The target is the RNA polymerase sigma-24 subunit, ECF subfamily, from Odoribacter. The structures, and every effect on binding reported here, were computed with a structure prediction model; nothing was measured.

Target sequence: MLLNNKRFELFFNTYYEPVYLFSLKYVREEPVAQDIAQNVFVRLYEKRENFYAIEKAKSFAYTTAHNLCLNHLRHSQIAQKYISQREEEEEQNCLHEITYQETLRLLSFAISQLPPQTREIIQLGLEGNNNTEIADLLHISVNTVKSMKKSAYRRLREILGKEYTLLILKLLGW

Starting binder sequence: MSLKVILADFVVSSIESGDIDLSKPELIFILREVMSILEKGLDDDDNSEDTKKNIREAMKEAEEALEQLEQ

Predicted complex (target, then binder):
């Protein structure tokens, strides 16, 4: 067998850090990357009798790491939006800031595509005006403001596409 | 806080329109997170009374949407 206990230990010492760093580039969270790398090597150890070439063991390690990273990212996008903003800021602040700014640019672009009056209503809301204040500023009723906001949100959903809810959840969590 | 109030309003509007791409449990979870964020904003003394008025209005609409999903 290629991966007896000694050879497995050598393989682990050689490839644990590369698999961890590979995972870290995907998930950007050290504890998660550690868990993924550990899981990869537990699975590799359990299947060690199936490996007759080092290249097959390497391929298994990276394929498994990649799949675990993708699974985490899928679950994390949904779960992360439910987690308090404080915990997220400590571990991934630089990547969070870049993604947050990109998300804001996409939202700003979508807002810029709105018809002028609906765009103005959304912009006034972003400036901190409530529905009554917007109604006064635009010389329309509060019910008209509410109706135009709903129309603006429908149009924003059309512009942003299927992923609009995930985009908005991302912004709420930050 | 104004961005978060507008985005919360957008999420509630999307749920009410029936233009939903998420499961009912996911929508309930999202609405509860929206409520939690807005409640923190209401308890924040740095937010003006005008901002807190906006928060209370958004919370009322989010509660109504949550009740419809949980019936």
């Amino acid at each position: 067998m290629l991966l007896n206990n000694k050879r497995f230990e050598l393989f682990f010492n050689t490839y644990y850090e590369p698999v961890y760093l590979f995972s870290l580039k995907y998930v950007r969270e050290e504890p998660v990357a550690q868990d993924i790398a550990q899981n990869v090597f537990v699975r590799l150890y359990e299947k060690r009798e199936n490996f007759y070439a080092i290249e097959k063991a390497k391929s298994f390690a990276y394929t498994t790491a990649h799949n675990l990273c993708l699974n985490h990212l899928r679950h994390s996008q949904i779960a992360q939006k439910y987690i308090s903003q404080r915990e997220e800021e400590e571990e991934q602040n630089c990547l969070h800031e870049i993604t947050y700014q990109e998300t804001l640019r996409l939202l700003s672009f979508a807002i810029s595509q709105l018809p002028p009056q609906t765009r103005e209503i959304i912009q006034l809301g972003l400036e901190g005006n409530n529905n009554t204040e917007i109604a006064d500023l635009l010389h329309i009723s509060v019910n008209t403001v509410k109706s135009m906001k709903k129309s603006a949100y429908r149009r924003l959903r059309e512009i942003l596409g299927k992923e609009y809810t995930l985009l908005i959840l991302k912004l709420l969590g930050w | 806080m104004s961005l978060k109030v507008i985005l919360a309003d957008f999420v509630v509007s999307s749920i009410e329109s029936g233009d939903i791409d998420l499961s009912k449990p996911e929508l309930i979870f999202i609405l509860r997170e929206v409520m939690s964020i807005l409640e923190k904003g209401l308890d924040d003394d740095d937010n003006s009374e005008d901002t807190k008025k906006n928060i209370r209005e958004a919370m009322k609409e989010a509660e109504e949407a949550l009740e419809q999903l949980e019936q």

## Design 1: E26L and E57T

Two replacements were made in the starting design. E26, on the binder's second helix, lay at the edge of contact with target residues I78 and Y82. E57, on the third helix, hydrogen-bonded to target N131. The double replacement was predicted to destabilize the complex strongly, and the starting design remained the current lead. Neither new side chain could be placed with confidence against the target. T57 is shorter and uncharged, so the bond to N131 may have been lost, but the two effects cannot be separated.

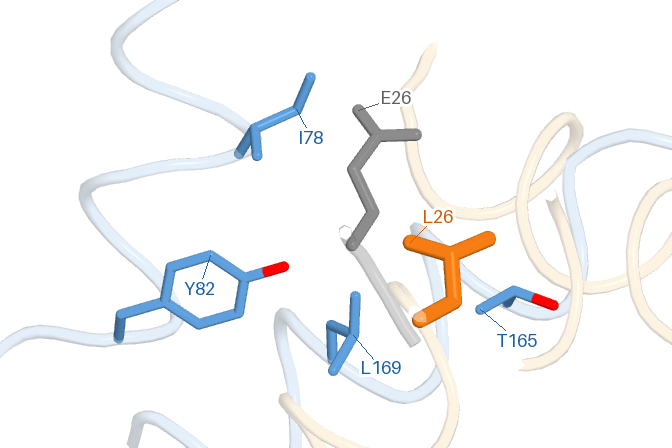
Close-up of E26L, with the old side chain in gray, the new one in orange and target residues I78, Y82, T165 and L169 in blue. These views use one predicted model apiece and draw its polar contacts as dashes; some don't hold up in repeat predictions, and the text doesn't count them.

## Design 2: I6F

I6, on the first helix of the starting design, rested against target residues G125 and L126. Replacing it with phenylalanine gave a better predicted binder, and I6F became the current lead. The binder shifted in its modelled pose, and F6 now contacted I122, L126 and Y153 of the target, although S2 lost its contact with L126. The larger aromatic side chain probably covers more of this nonpolar surface.

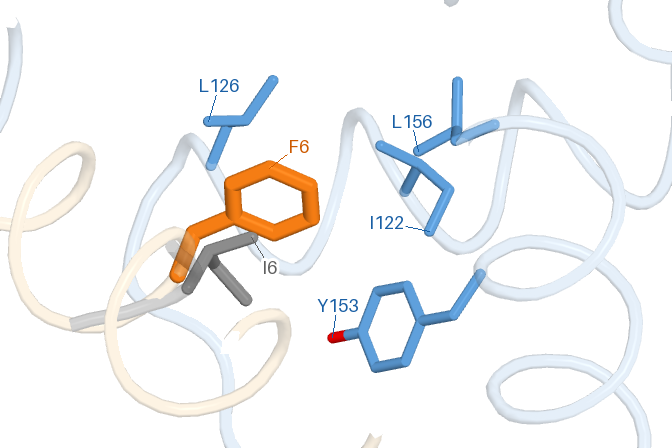
Close-up of I6F, with target residues I122, L126, Y153 and L156.

## Design 3: L3I and S14Q

Both replacements fell on the first helix of the current lead. L3 made only marginal contact with target L107 and L126, while S14 hydrogen-bonded to R157 and packed against R157 and Y164. The pair underperformed in silico, and I6F stayed in the lead. Q14 kept the hydrogen bond to R157 but no longer packed against it, and neighboring F10 also lost its contact with R157. The longer glutamine may crowd this spot, though L3I could have contributed.

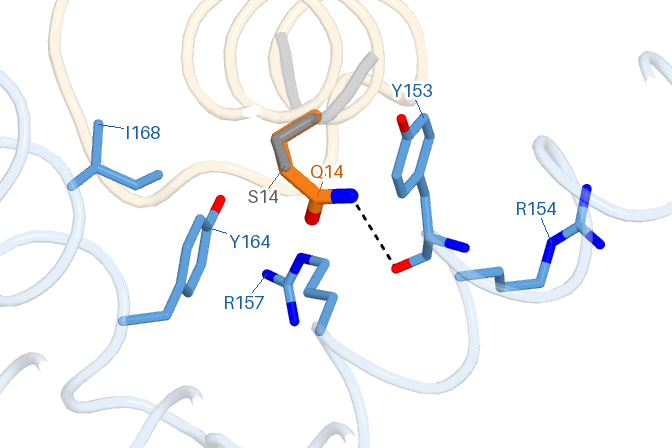
Close-up of S14Q, with target residues Y153, R154, R157, Y164 and I168.

## Design 4: D9Y and F10M

In the current lead, D9 formed a salt bridge with target K149 and a hydrogen bond with Y153. Next to it, F10 filled a broad patch made of Y153, L156, R157, L160, Y164 and I168. With both replaced, predicted affinity decreased, and the lead did not change. Y9 touched only Y153, and M10 only Y153 and Y164. Tyrosine cannot replace the negative charge opposite K149, which may explain part of the loss; the shrunken contact at position 10 may explain the rest.

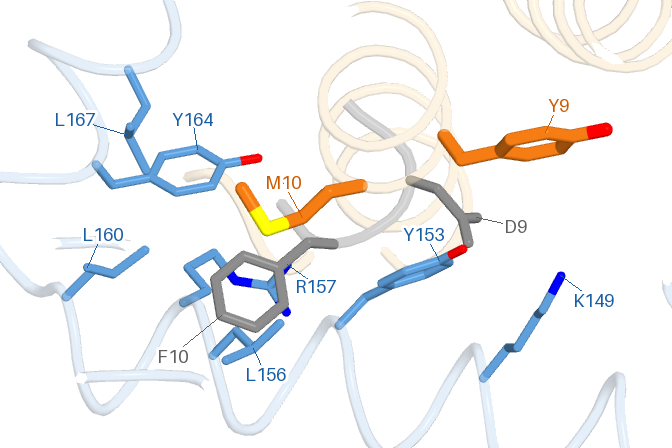
Close-up of F10M and D9Y, with target residues K149, Y153, L156, R157, L160, Y164 and L167.

## Design 5: D9M and I30F

D9 was replaced again, this time by methionine, together with I30, a second-helix residue packed against target L169. This design came out far behind in the prediction, and the I6F lead was kept. Neither M9 nor F30 had a reliable modelled position. Methionine, like tyrosine, carries no charge to pair with K149, but the share owed to I30F is unknown.

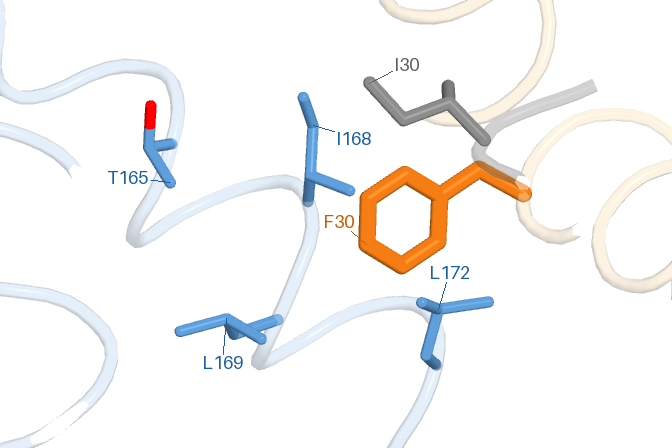
Close-up of I30F, with target residues T165, I168, L169 and L172.

## Design 6: L7Y and S17Q

L7, on the first helix of the current lead, packed against target I168, L171 and L172. S17, farther along that helix, just reached R157. The double replacement was a poorer predicted binder, so it was not carried forward. Y7 contacted L107, I168 and L172 but lost L171, while Q17 only grazed K150, R154 and R157. A bulky side chain with a polar hydroxyl may suit this leucine-rich surface poorly.

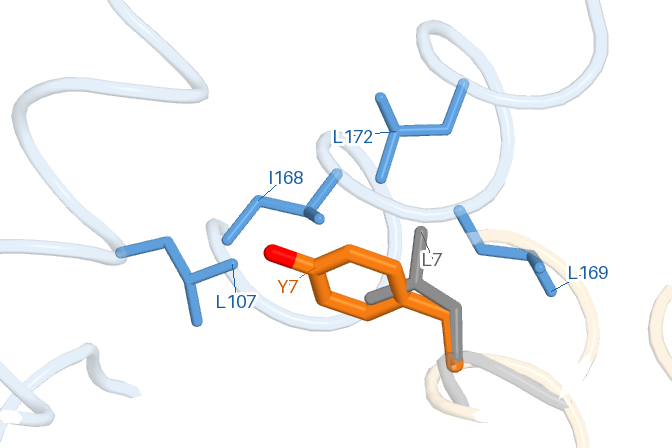
Close-up of L7Y, with target residues L107, I168, L169 and L172.

## Design 7: S2I and F6Y

S2, near the start of the binder, skimmed target residues G125 through G128. F6, gained in the I6F lead, packed against I122, L126 and Y153. Changing both was predicted to destabilize the complex by a large margin, and the lead stood. The model no longer placed either residue confidently. F6Y adds a polar hydroxyl where the surroundings are largely nonpolar, a possible cause, but S2I was not tested separately.

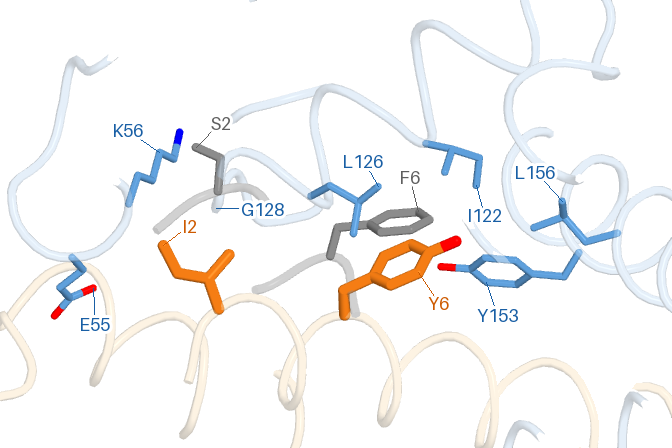
Close-up of F6Y and S2I, with target residues E55, K56, I122, L126, G128, Y153 and L156.

## Design 8: L7A and S13D

L7 still packed against target I168, L171 and L172 in the current lead, and S13, also on the first helix, packed against Y153. Together, L7A and S13D were predicted to stabilize the complex greatly, and the design carrying both became the current lead. A7 kept only L171, whereas D13 gained salt bridges with K150 and R157 while still touching Y153. F6 now reached L171, I20 reached R157 and L22 reached Y164. The new negative charge beside two basic residues is a likely contributor, though the pair was never split.

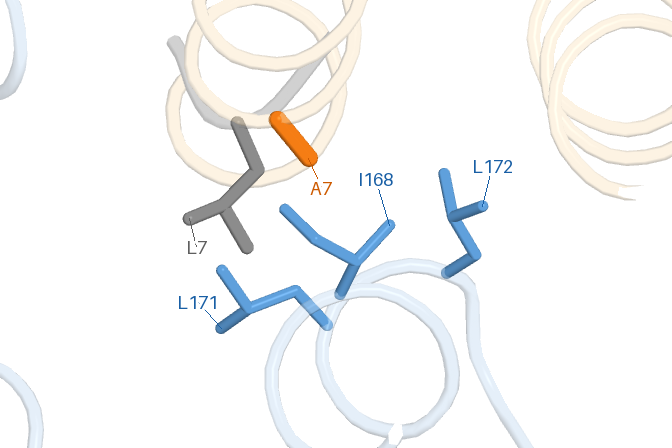
Close-up of L7A, with target residues I168, L171 and L172.

## Design 9: D45P and E57Q

D45 lies in the loop before the binder's third helix, and E57 on that helix. In the current lead, neither had a steady contact with the target. The two replacements together outperformed that lead in silico, and both were carried forward. P45 and Q57 made no steady target contacts either, so the contacts do not explain the gain.

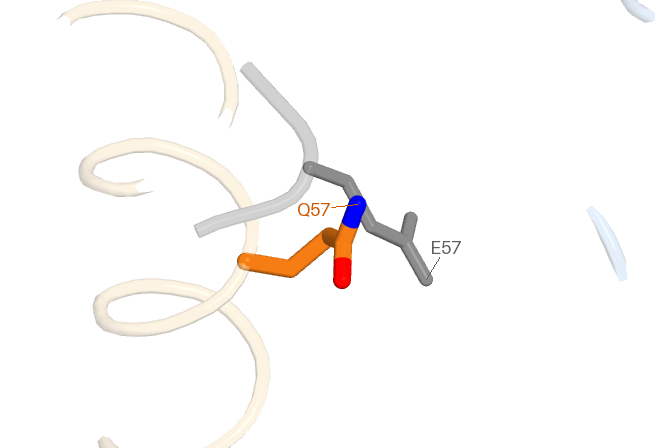
Close-up of E57Q, with no target residue close enough to be drawn.

## Design 10: A7V and F29E

A7 touched target L171 in the current lead, and F29, on the second helix, packed against Y62, L169 and W174. Their replacement cut predicted affinity heavily, leaving the lead in place. V7 moved to I168 and L172, E29 had no steady contact, and the salt bridge from D9 to K149 disappeared as the pose shifted. A charged side chain is a poor substitute for an aromatic one in such a nonpolar setting, which probably accounts for some of the loss.

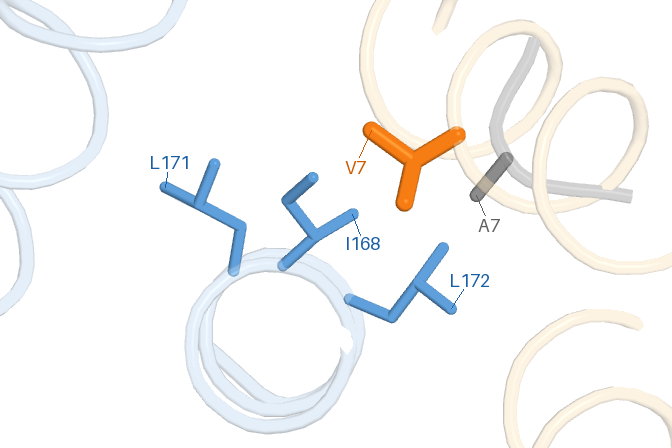
Close-up of A7V, with target residues I168, L171 and L172.

## Design 11: L22Y and E33Y

L22, in the loop between the first two helices, packed against target Y164. E33, on the second helix, hydrogen-bonded to W174 and packed against it. Relative to the current lead, the double replacement came out behind in the prediction and was dropped. Y22 hydrogen-bonded to T165, and Y33 packed against L169, L172 and W174. The lost hydrogen bond between E33 and W174 may have outweighed that added packing, but L22Y cannot be excluded as the cause.

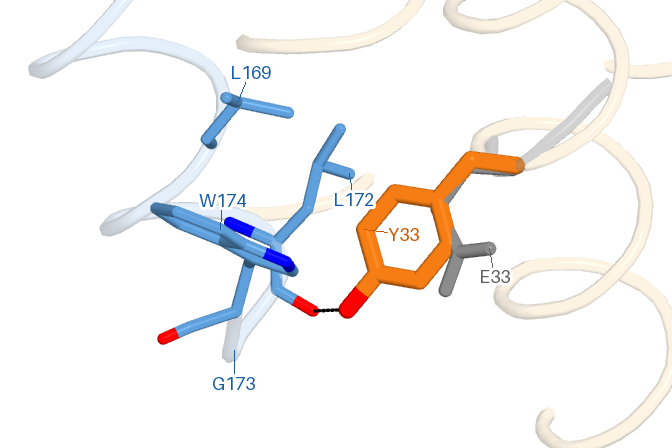
Close-up of E33Y, with target residues L169, L172, G173 and W174.

## Design 12: D9S and L22I

D9 still held its salt bridge with target K149 and its hydrogen bond with Y153, and L22 still packed against Y164. Replacing both in the current lead made a much poorer predicted binder, and the lead was unchanged. Neither S9 nor I22 was placed confidently. Serine is polar but uncharged, so the attraction to K149 would be lost, consistent with the other replacements at position 9.

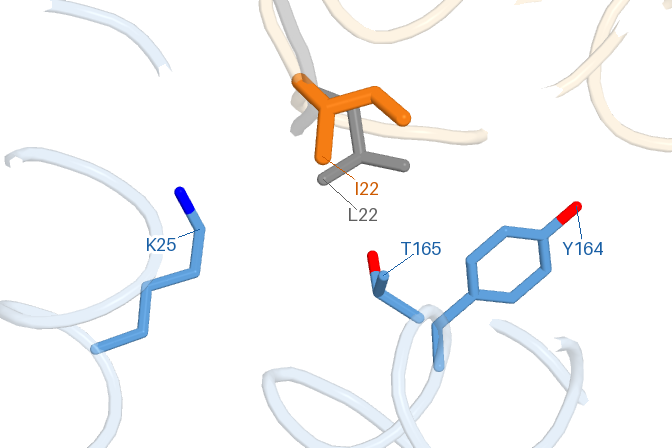
Close-up of L22I, with target residues K25, Y164 and T165.

## Design 13: F29Q and I30L

F29 packed against target Y62, L169 and W174, and its neighbor I30 against T165. With both changed, the design underperformed the current lead by a wide margin and was set aside. Q29 made no steady contact, L30 turned up against W174, and D9 again lost K149 as the pose shifted. Glutamine lacks the nonpolar aromatic surface that F29 offered, a plausible reason for much of the loss.

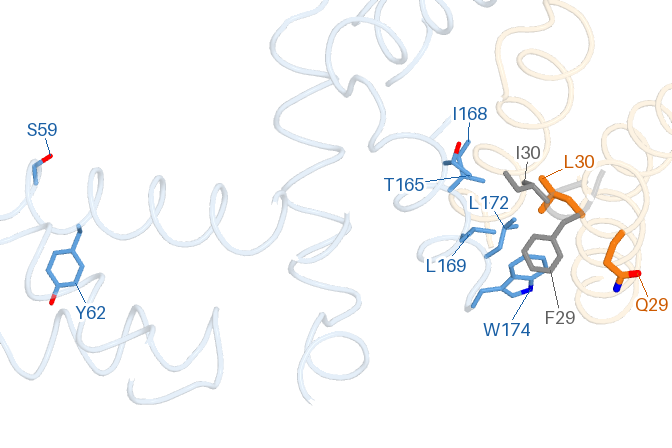
Close-up of F29Q and I30L, with target residues S59, Y62, T165, I168, L169, L172 and W174.

## Design 14: P25Y

P25, at the beginning of the second helix, had no steady contact with the target in the current lead. Its replacement by tyrosine was predicted to destabilize the complex, and P25 was retained. Y25 made no steady contact either, but F6 lost I122 and I30 lost T165. The effect therefore seems indirect, and the contacts do not show its origin.

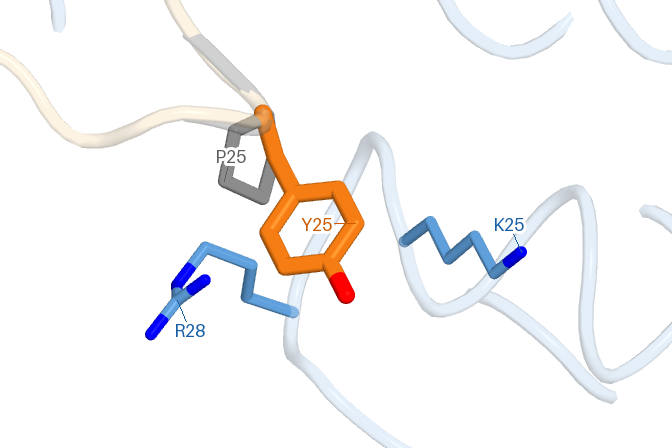
Close-up of P25Y, with target residues K25 and R28.

## Design 15: E26Q

E26, on the second helix, sat at the fringe of target residues P18, F22 and K25 in the current lead. This single replacement lowered predicted affinity sharply, so the lead held. Q26 only grazed K25, the pose shifted, and D9 lost its salt bridge with K149. Glutamine is close in size to glutamate, so the missing negative charge near K25 is the likeliest reason.

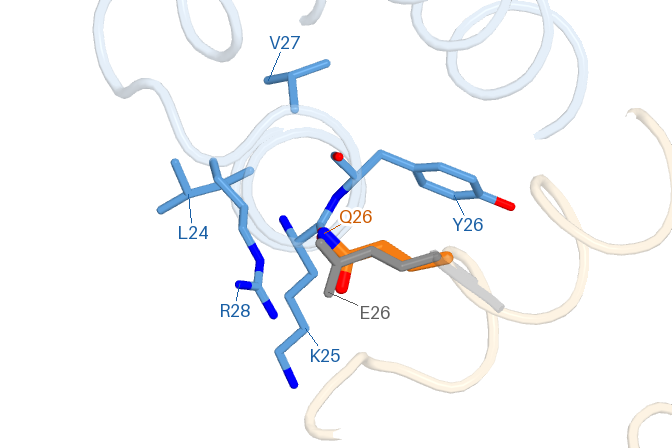
Close-up of E26Q, with target residues L24, K25, Y26, V27 and R28.

## Design 16: D19Q and D21Q

Both replacements lay in the loop after the first helix. In the current lead, D19 formed a salt bridge with target R157, and D21 came near K25. The double replacement was a far poorer predicted binder and was not adopted. Q19 still packed against R157 but without the salt bridge, Q21 had no steady contact, and I20 and L22 lost R157 and Y164. Removing two negative charges close to basic residues probably weakened the modelled attraction.

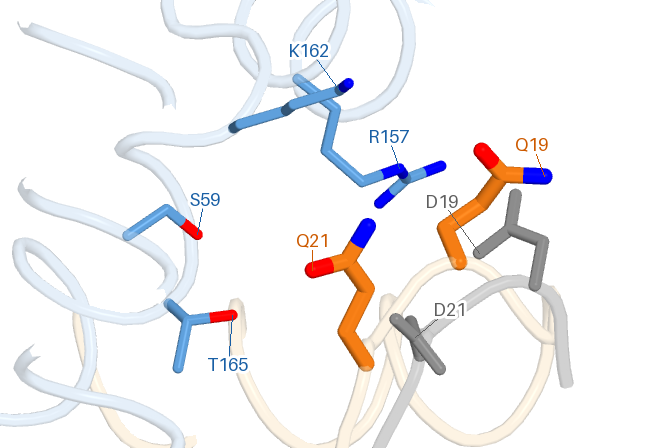
Close-up of D19Q and D21Q, with target residues S59, R157, K162 and T165.

## The overall best design

The best design was the one carrying I6F, L7A, S13D, D45P and E57Q. It was a far better predicted binder than the starting design.

Final binder sequence: MSLKVFAADFVVDSIESGDIDLSKPELIFILREVMSILEKGLDDPDNSEDTKKNIRQAMKEAEEALEQLEQ

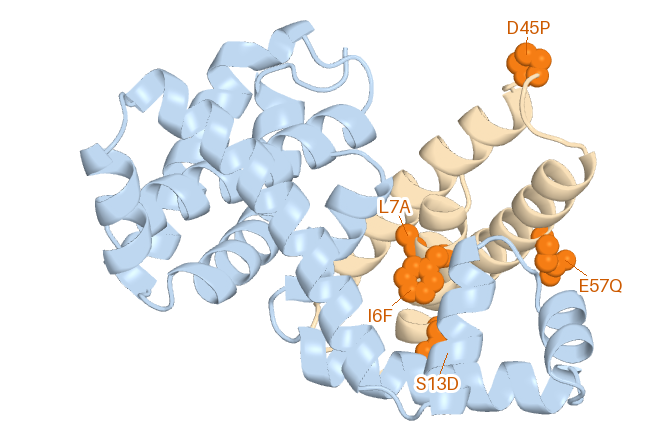
The whole final complex, with the target in pale blue, the binder in pale orange and the side chains that differ from the start as orange spheres.

## What this target wants from a binder

The predictions favor a first helix that combines nonpolar packing with negative charge. Position 6 wants phenylalanine, which beat isoleucine in a direct comparison and packs among target I122, L126 and Y153. F10 covers the neighboring patch, and its one replacement, methionine, lost contacts. Position 7 seems to favor a small side chain: alanine arrived with a large gain, while tyrosine and valine fell behind, though always alongside another change.

Acidic residues suit the target's basic ones. D9 faces K149, D13 faces K150 and R157, and D19 faces R157. Every uncharged replacement at 9 or 19 lost ground, but never as a single change. E26 has firmer support, since E26Q failed alone. At position 14, a short polar serine appears preferable to glutamine.

On the second helix, F29 should stay aromatic against Y62, L169 and W174; both glutamate and glutamine there accompanied large losses. E33, which bonds to W174, and the nonpolar L22 and I30 also look best left alone, with the same doubt about paired changes. P25 is worth keeping although it touches nothing.

The main things to avoid are polar or charged groups in the nonpolar patches, bulk at position 7 and loss of the acids facing lysine and arginine. The gain from D45P and E57Q remains unexplained and offers no general rule.